# An antibody Fv on the helices and edge loop of an ABM domain

The target is an ABM domain-containing protein from Rikenellaceae, a family of gut bacteria; the sequence shown may be one domain of a longer protein. The binder is an antibody Fv, made of a heavy (VH) and a light (VL) variable domain.

Target sequence: MITIVARNVIREGKQEDFLKAVQPLIEASRAECGNVFYDLYEDVADSRAFCFIERWADEEAVAAHNASPHFRAWTAAKAEFVEAGTVARYRQR

Starting design: VH: EVQLQQSGAELVKAGASVKLSCPASGLDVLYNGIHWVKQRPEQGLEWIGRIIAIIGITKFDPKFQGKATITADTSSNTAYLQLSSLTSEDTAVYYCARMMKLYFDYWGQGTTLTVSS VL: DIQMTQSSSSFSVSLGDRVTITCKATEDISELAAWYQQKPGSAPRLLISGAYKLQTGVPSRFSGSGSGKDYTLSITSLQTEDVATYYCQQSVSSPTTFGGGTKLEIK

A model of the two together, with the target as the first chain:
Amino acid sequence: MITIVARNVIREGKQEDFLKAVQPLIEASRAECGNVFYDLYEDVADSRAFCFIERWADEEAVAAHNASPHFRAWTAAKAEFVEAGTVARYRQR
Amino acid sequence: EVQLQQSGAELVKAGASVKLSCPASGLDVLYNGIHWVKQRPEQGLEWIGRIIAIIGITKFDPKFQGKATITADTSSNTAYLQLSSLTSEDTAVYYCARMMKLYFDYWGQGTTLTVSS
Amino acid sequence: DIQMTQSSSSFSVSLGDRVTITCKATEDISELAAWYQQKPGSAPRLLISGAYKLQTGVPSRFSGSGSGKDYTLSITSLQTEDVATYYCQQSVSSPTTFGGGTKLEIK
Repeated sequence: MITIVARNVIREGKQEDFLKAVQPLIEASRAECGNVFYDLYEDVADSRAFCFIERWADEEAVAAHNASPHFRAWTAAKAEFVEAGTVARYRQR
Repeated sequence: EVQLQQSGAELVKAGASVKLSCPASGLDVLYNGIHWVKQRPEQGLEWIGRIIAIIGITKFDPKFQGKATITADTSSNTAYLQLSSLTSEDTAVYYCARMMKLYFDYWGQGTTLTVSS
Repeated sequence: DIQMTQSSSSFSVSLGDRVTITCKATEDISELAAWYQQKPGSAPRLLISGAYKLQTGVPSRFSGSGSGKDYTLSITSLQTEDVATYYCQQSVSSPTTFGGGTKLEIK
């Protein structure tokens, strides 16, 4: 099991457009082979900070997700919405 | 409508190879994990392996390493299972199935393989 | 490997019965269990995913429960079309594994 935490700081005034733009990404990712969950969270203190928390069965499922058309479409659009971001990857102990 | 329309029954001699087909409609084999499952008469379900065509990677139960090969042809929207060096232990029904999340939500009707001496 | 064990290979049942089928995993599978129904001559059919989620088109007399290593499929008011073999499954760890099956037989 691989857990991914992808933090994104959204450009000022782009939050609503960001939320609309990522809905197809979320829906398609939740249907992928090997996806356990794919959820978006808003920071309780910073209205521009959002976090994807994802869990995948294995590295091959993550690689398939990264190659998917819905992820590639998001990657191509990301710069319009995201000012800064980090990705961290975890295994459950 | 999603369908996995498997090829018909096969009778093959021991020592030979066979290639079973799983044409898909209503889903794209390129973007969907296709798995293969073996069921011998009066026995349970045994996972063989799967292909993730978009990244060109397969994974197998170690018991089927060297026995099974799984491929996909995206132009015909078809997955294949090849079994080599057939023995009587390979006589079974073989299913292809689509995995959504961790679960098999669509199954082919199965192909019966009989291995004769 | 995670093994899935169904303690009963068959049950003798009557129409209208409440039937409970159990499955035990060798490791915690975090409620990521599935249940399949298979009738003679047919492919398995997904009934329940995520231990609890009834699939579209599956009658409401079917339900799933459990946590950790222990999972249950229940059928209330058994119908003739429910006479089948039932399998549990996990894909939390590769290889994907199934229980040995529990066959329902009419008395």

Residues are numbered sequentially along each chain, so antibody positions may differ from standard schemes.

The target site joins three surfaces. One is the end of a helix (Arg30, Ala31) running into a loop (Glu32 to Asn35) and a strand (Val36, Phe37). The second is a helix with an acidic start, near Asp58 and Glu60, followed by a small, greasy face of Ala61, Ala63, Ala64 and Ala67. The third is a fringe formed by Met1, Arg55 and Pro69.

In the starting design, VH dominates. Arg50 and Lys59 in CDR-H2 pair with the acidic residues, while Ile52, Ile54, Ile55 and Ile57 cover the second helix. In CDR-H3, Lys101 hydrogen-bonds along the target's 30–35 stretch. VL adds only Leu32 on Val36 and Val92 on Met1.

All structures and outcomes here are computed by a structure prediction model; none has been measured in an assay. The starting design is the first current lead.

## Trial 1: VH p.Gly33Tyr/p.Ile52Val/p.Ile57Trp

These three swaps are predicted to weaken binding severely, and the current lead stays. Tyr33 and Trp57 both gain contact, with Cys33/Gly34 and Glu60/Ala63 of the target. Val52, however, loses most of Ile52's hold on Glu60, and VH Tyr31 leaves Pro69. A likely reason is that two large aromatics disturb the neighboring fit, though the swaps are not separated.

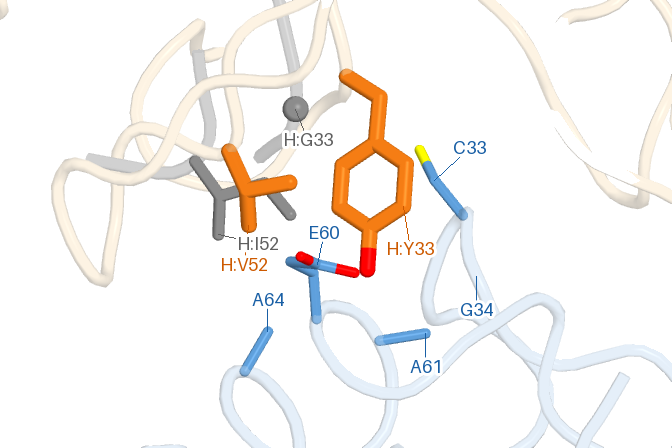
VH p.Gly33Tyr/p.Ile52Val near target Cys33, Gly34, Glu60, Ala61 and Ala64; old side chains are gray, new ones orange and target residues blue. In every panel, a dashed line is a polar contact in that particular model; only those that persist from model to model count as bonds in the text.

## Trial 2: VH p.His35Arg

This single swap in CDR-H1 ranks far lower than the current lead, which is retained. His35 makes only slight contact with the target's Cys33. With arginine there, the model cannot place the side chain reliably. Arginine is longer and usually charged, so it probably fits poorly where a histidine was only grazing a small cysteine.

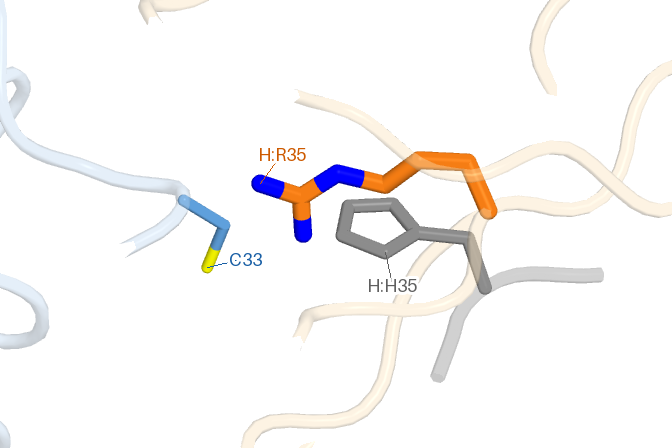
VH p.His35Arg beside target Cys33.

## Trial 3: VH p.Tyr31Val/p.Arg50Asn/p.Ile54Ser

Taken together, the swaps are predicted to be highly damaging, so nothing is carried forward. Before them, Tyr31 rests on Pro69, Arg50 forms a salt bridge with Asp58, and Ile54 covers Ala64 and Ala67. Afterward, none of the three positions is modelled with confidence. Asparagine cannot replace arginine's charge and serine is a poor match for alanines, which may explain the loss, but the shares are unknown.

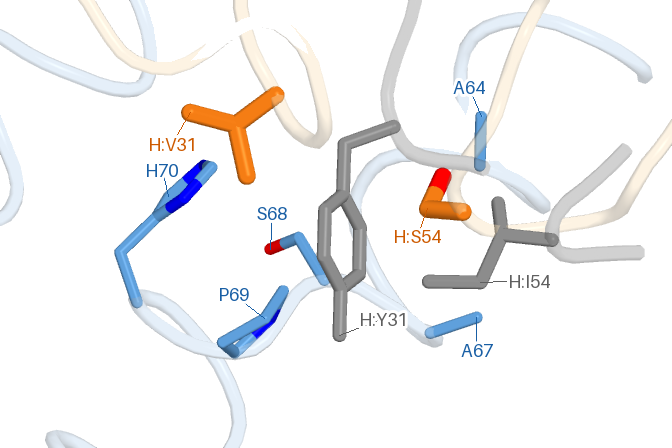
VH p.Tyr31Val/p.Ile54Ser near target Ala64, Ala67, Ser68, Pro69 and His70.

## Trial 4: VH p.Tyr31Val/p.Arg50Phe/p.Ile54Thr

Again the variant comes out far behind in the prediction, and the current lead is unchanged. The same three positions change, now with phenylalanine at 50 and threonine at 54, and again their placement becomes unreliable. Phenylalanine is large but uncharged, so it cannot keep the salt bridge to Asp58. That fits a need for positive charge at position 50, without proving it.

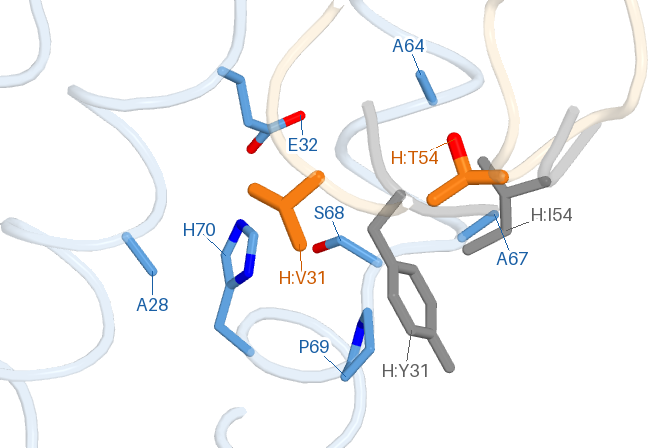
VH p.Tyr31Val/p.Ile54Thr near target Ala28, Glu32, Ala64, Ala67, Ser68, Pro69 and His70.

## Trial 5: VH p.Met100Ala/p.Lys101Arg with VL p.Gln55His

This set is expected to be a weaker binder than the current lead, which remains in place. Ala100 has little left of Met100's contact with Ala31. Arg101 keeps hydrogen bonds to the target's backbone but loses Asn35 and lies near Arg30, a like charge. Lost greasy surface and that repulsion are plausible causes. VL position 55 has no steady target contact with either residue.

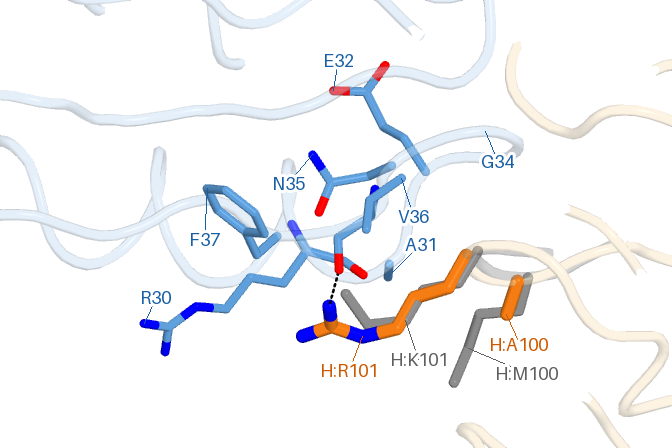
VH p.Met100Ala/p.Lys101Arg near target Arg30, Ala31, Glu32, Gly34, Asn35, Val36 and Phe37.

## Trial 6: VH p.Ile57Val

Trimming this CDR-H2 side chain is predicted to strengthen binding, so Val57 enters the current lead. Valine still sits against Glu60, as isoleucine did. Nearby, VH Arg50 now pairs with Glu60 as well as Asp58. The extra charge pairing may account for the gain, although it also appeared in the first trial, where it did not rescue the design.

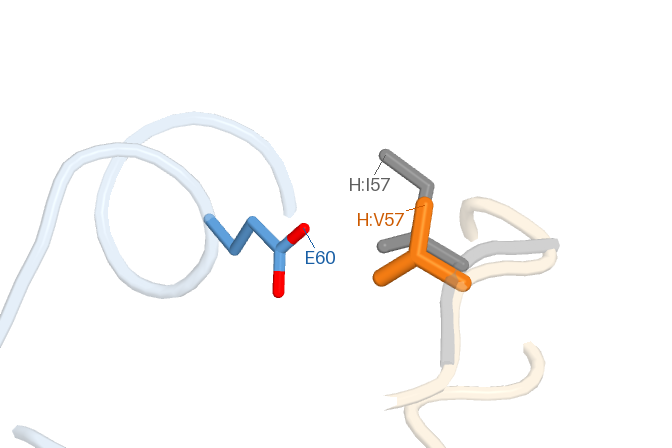
VH p.Ile57Val beside target Glu60.

## Trial 7: VH p.Val57Lys with VL p.Leu32Phe/p.Ser91Phe

The combination ranks far below the current lead, and Val57 stays. Lys57 still touches Glu60, but no salt bridge is modelled. VL Phe32 moves from Val36 to Met1, while Phe91 gains nothing of note. VH Lys101 loses its contacts with Arg30 and its backbone hydrogen bond with Glu32, as VH Tyr31 picks up Glu32, Cys33 and His70. The added bulk in VL may shift the interface, but no swap is isolated.

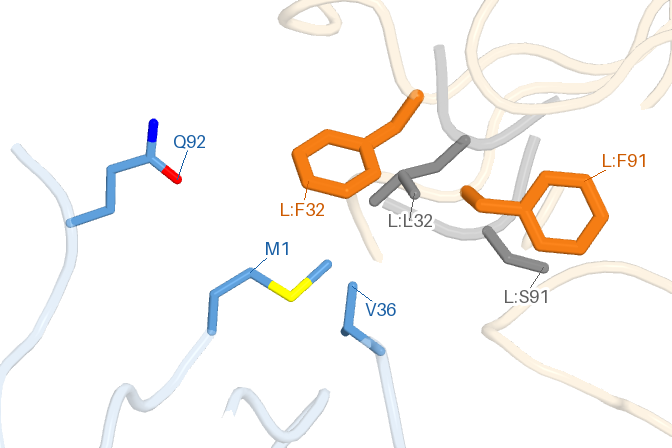
VL p.Leu32Phe/p.Ser91Phe near target Met1, Val36 and Gln92.

## Trial 8: VH p.Met100Ala/p.Lys101Arg with VL p.Thr96Val

This version also comes out behind in the prediction, leaving the current lead as it was. The CDR-H3 pair from Trial 5 returns with a different VL partner. Ala100 again makes only slight contact, and Arg101 loses Asn35 and the backbone of Val36. VL position 96 has no steady target contact before or after. The repeated result points to the CDR-H3 pair, probably through lost contact, without separating its two members.

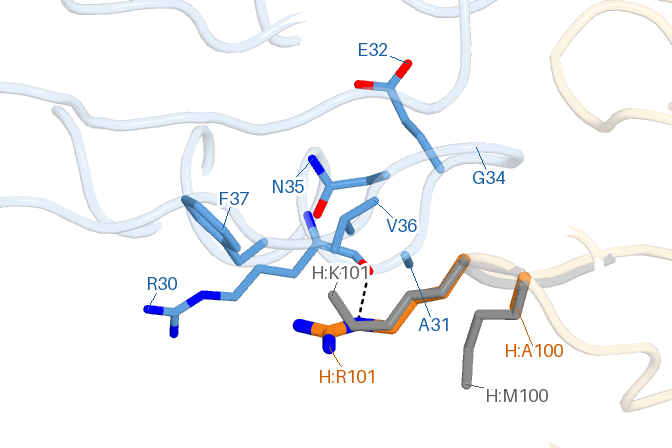
VH p.Met100Ala/p.Lys101Arg near target Arg30, Ala31, Glu32, Gly34, Asn35, Val36 and Phe37.

## Trial 9: VH p.Ile54Val/p.Lys101Phe/p.Leu102Ile

A large loss is predicted here, and the current lead is kept. Lys101 had been hydrogen-bonding to Asn35 and to the backbone of Arg30 and Val36, with Leu102 against Gly34 and Ile54 on the alanines. All three new side chains lack a dependable position. Phenylalanine cannot make lysine's side-chain hydrogen bonds, which is one likely contributor among three swaps.

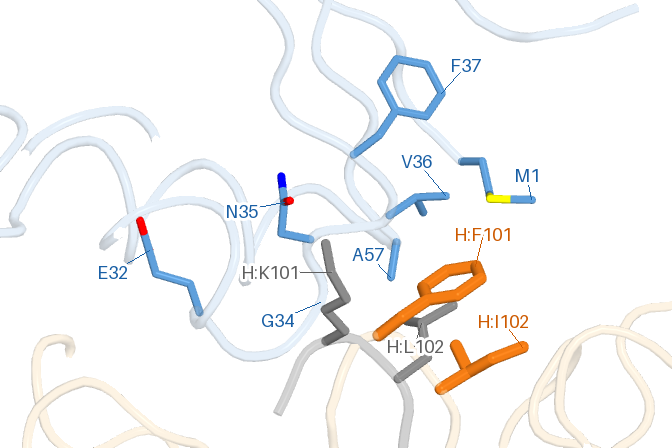
VH p.Lys101Phe/p.Leu102Ile near target Met1, Glu32, Gly34, Asn35, Val36, Phe37 and Ala57.

## Trial 10: VH p.Ile52Phe/p.Ile54Val/p.Lys101Arg

The three swaps rank level with the current lead, so they are not adopted. Phe52 reaches Cys33, Glu60, Ala61 and Ala64, where Ile52 met only Glu60. Val54 keeps both alanines. Arg101 retains its backbone hydrogen bonds but gives up Asn35. Phenylalanine's added greasy contact may be offset by that loss, though this trial alone cannot show it.

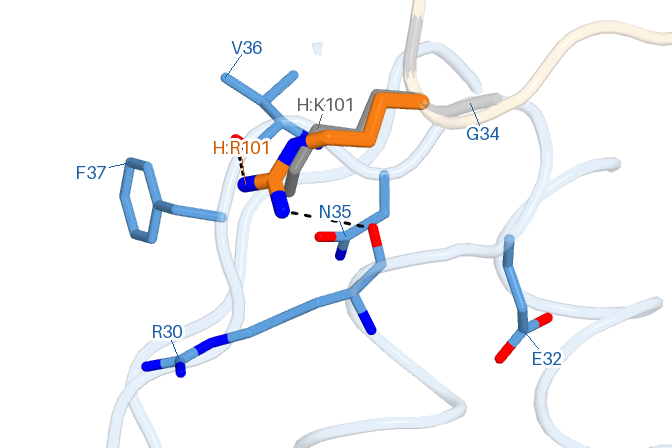
VH p.Lys101Arg near target Arg30, Glu32, Gly34, Asn35, Val36 and Phe37.

## Trial 11: VH p.Ile54Leu

This swap is predicted to be tolerated, with no real change in rank, and Ile54 remains in the current lead. Leucine keeps Ala67 but trades Ala64 for Ser68. The two side chains are similar in size and equally greasy, which probably explains the neutral result.

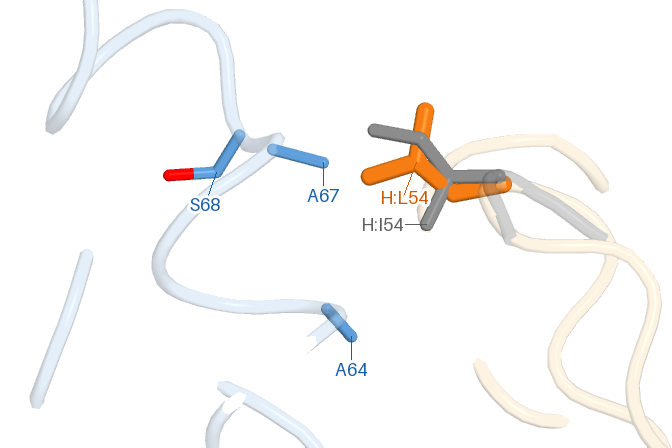
VH p.Ile54Leu near target Ala64, Ala67 and Ser68.

## Trial 12: VH p.Lys101Asn/p.Leu102Ser with VL p.Val92Leu

Binding is predicted to weaken greatly, and the current lead stands. None of the new side chains is placed with confidence, so the modelled contacts of Lys101 and Leu102 are lost. Asparagine is shorter and uncharged, and serine is small and polar; both are probably poor substitutes. VL Val92 was only brushing Met1, and its share of the loss is unresolved.

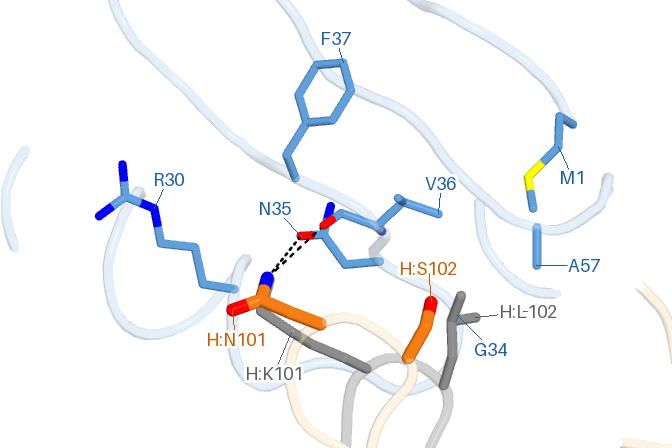
VH p.Lys101Asn/p.Leu102Ser near target Met1, Arg30, Gly34, Asn35, Val36, Phe37 and Ala57.

## Trial 13: VH p.Met99Ile/p.Met100Tyr with VL p.Ser91Trp

These swaps are predicted to be severely damaging together, so the current lead does not change. Met99 had covered Cys33 and Met100 had covered Ala31; neither replacement settles into a trusted position, nor does Trp91. The two bulky aromatics may crowd the site, but the contacts cannot say which swap matters most.

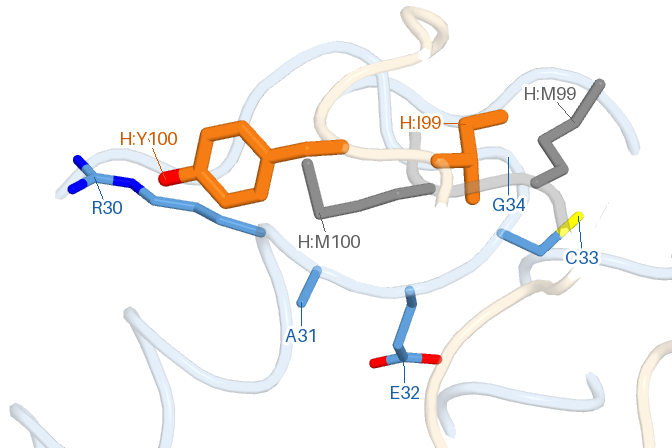
VH p.Met99Ile/p.Met100Tyr near target Arg30, Ala31, Glu32, Cys33 and Gly34.

## Trial 14: VH p.Ile52Phe

Alone, this swap is predicted to be advantageous, and Phe52 joins Val57 in the current lead. It makes the same contacts as in Trial 10, with Cys33, Glu60, Ala61 and Ala64, and VH His35 now settles against Cys33 too. The larger greasy surface likely suits this patch. By comparison, Val54 and Arg101 appear to have cost Trial 10 its advantage, singly or together.

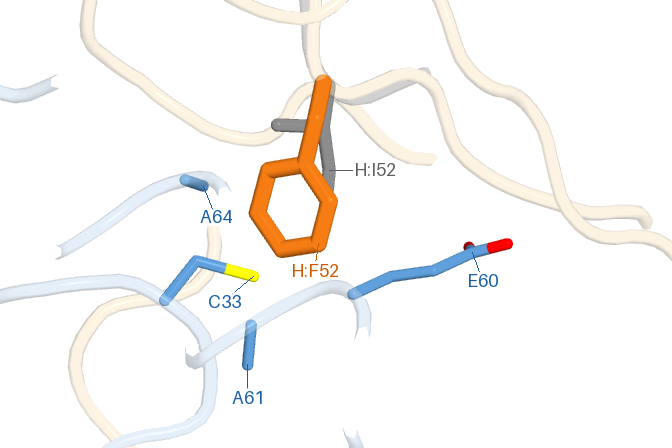
VH p.Ile52Phe near target Cys33, Glu60, Ala61 and Ala64.

## Trial 15: VH p.Tyr31Asn/p.Met100Lys with VL p.Ser30Glu

The set comes out ahead in the prediction, and all three swaps enter the current lead. Asn31 still lies on Pro69, and Lys100 still covers Ala31. VL Glu30 is the clearest change: where Ser30 had no steady target contact, it forms a salt bridge with Arg55. That pairing of opposite charges may help, but the three swaps were never tested apart.

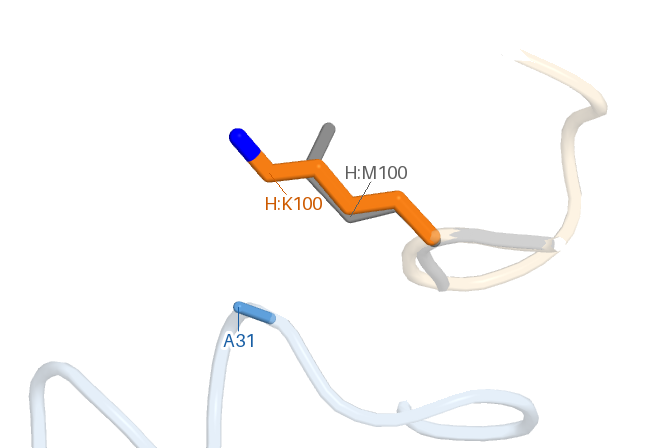
VH p.Met100Lys beside target Ala31.

## The best design

The overall best is this last lead, with VH Asn31, Phe52, Val57 and Lys100 and VL Glu30. It is predicted to be a far stronger binder than the starting design, with a confidently modelled interface.

Final design: VH: EVQLQQSGAELVKAGASVKLSCPASGLDVLNNGIHWVKQRPEQGLEWIGRIFAIIGVTKFDPKFQGKATITADTSSNTAYLQLSSLTSEDTAVYYCARMKKLYFDYWGQGTTLTVSS VL: DIQMTQSSSSFSVSLGDRVTITCKATEDIEELAAWYQQKPGSAPRLLISGAYKLQTGVPSRFSGSGSGKDYTLSITSLQTEDVATYYCQQSVSSPTTFGGGTKLEIK

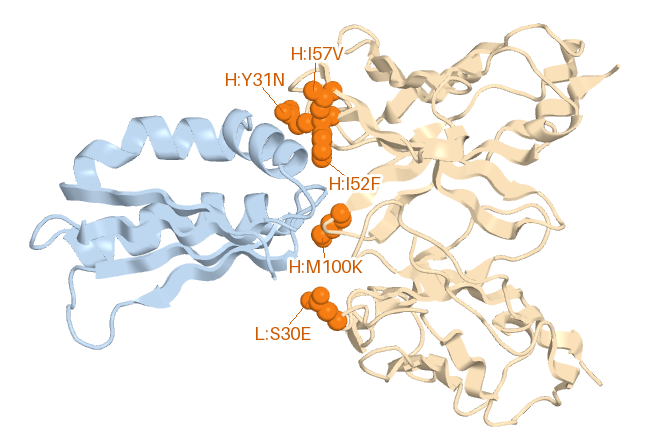
The whole final complex, target pale blue and binder pale orange, with side chains that differ from the start as orange spheres.

## What this target wants from a binder

The predictions favor a VH-led interface. At position 50, arginine faces Asp58 and Glu60; both uncharged replacements fail, though always in company. Lys59, never varied, supports the same acidic patch.

Position 52 favors a large, greasy side chain, with phenylalanine the best seen. Position 54 favors a greasy one: leucine is neutral, and valine keeps the contacts but is never tested alone. At 57, valine beats isoleucine, while tryptophan and lysine appear only in failed sets.

In CDR-H3, Lys101 is best left alone: every set that replaces it fails to improve, and arginine is milder than phenylalanine or asparagine. Leu102 also looks worth keeping, though it changes only alongside Lys101. Position 100 accepts lysine in a winning set, while alanine and tyrosine occur in losing ones. His35 should not become arginine, the one clear single-swap failure.

In VL, an acidic residue at 30 is promising opposite Arg55. Large aromatics at 91 are best avoided, with the caution that they too were tested only in combination.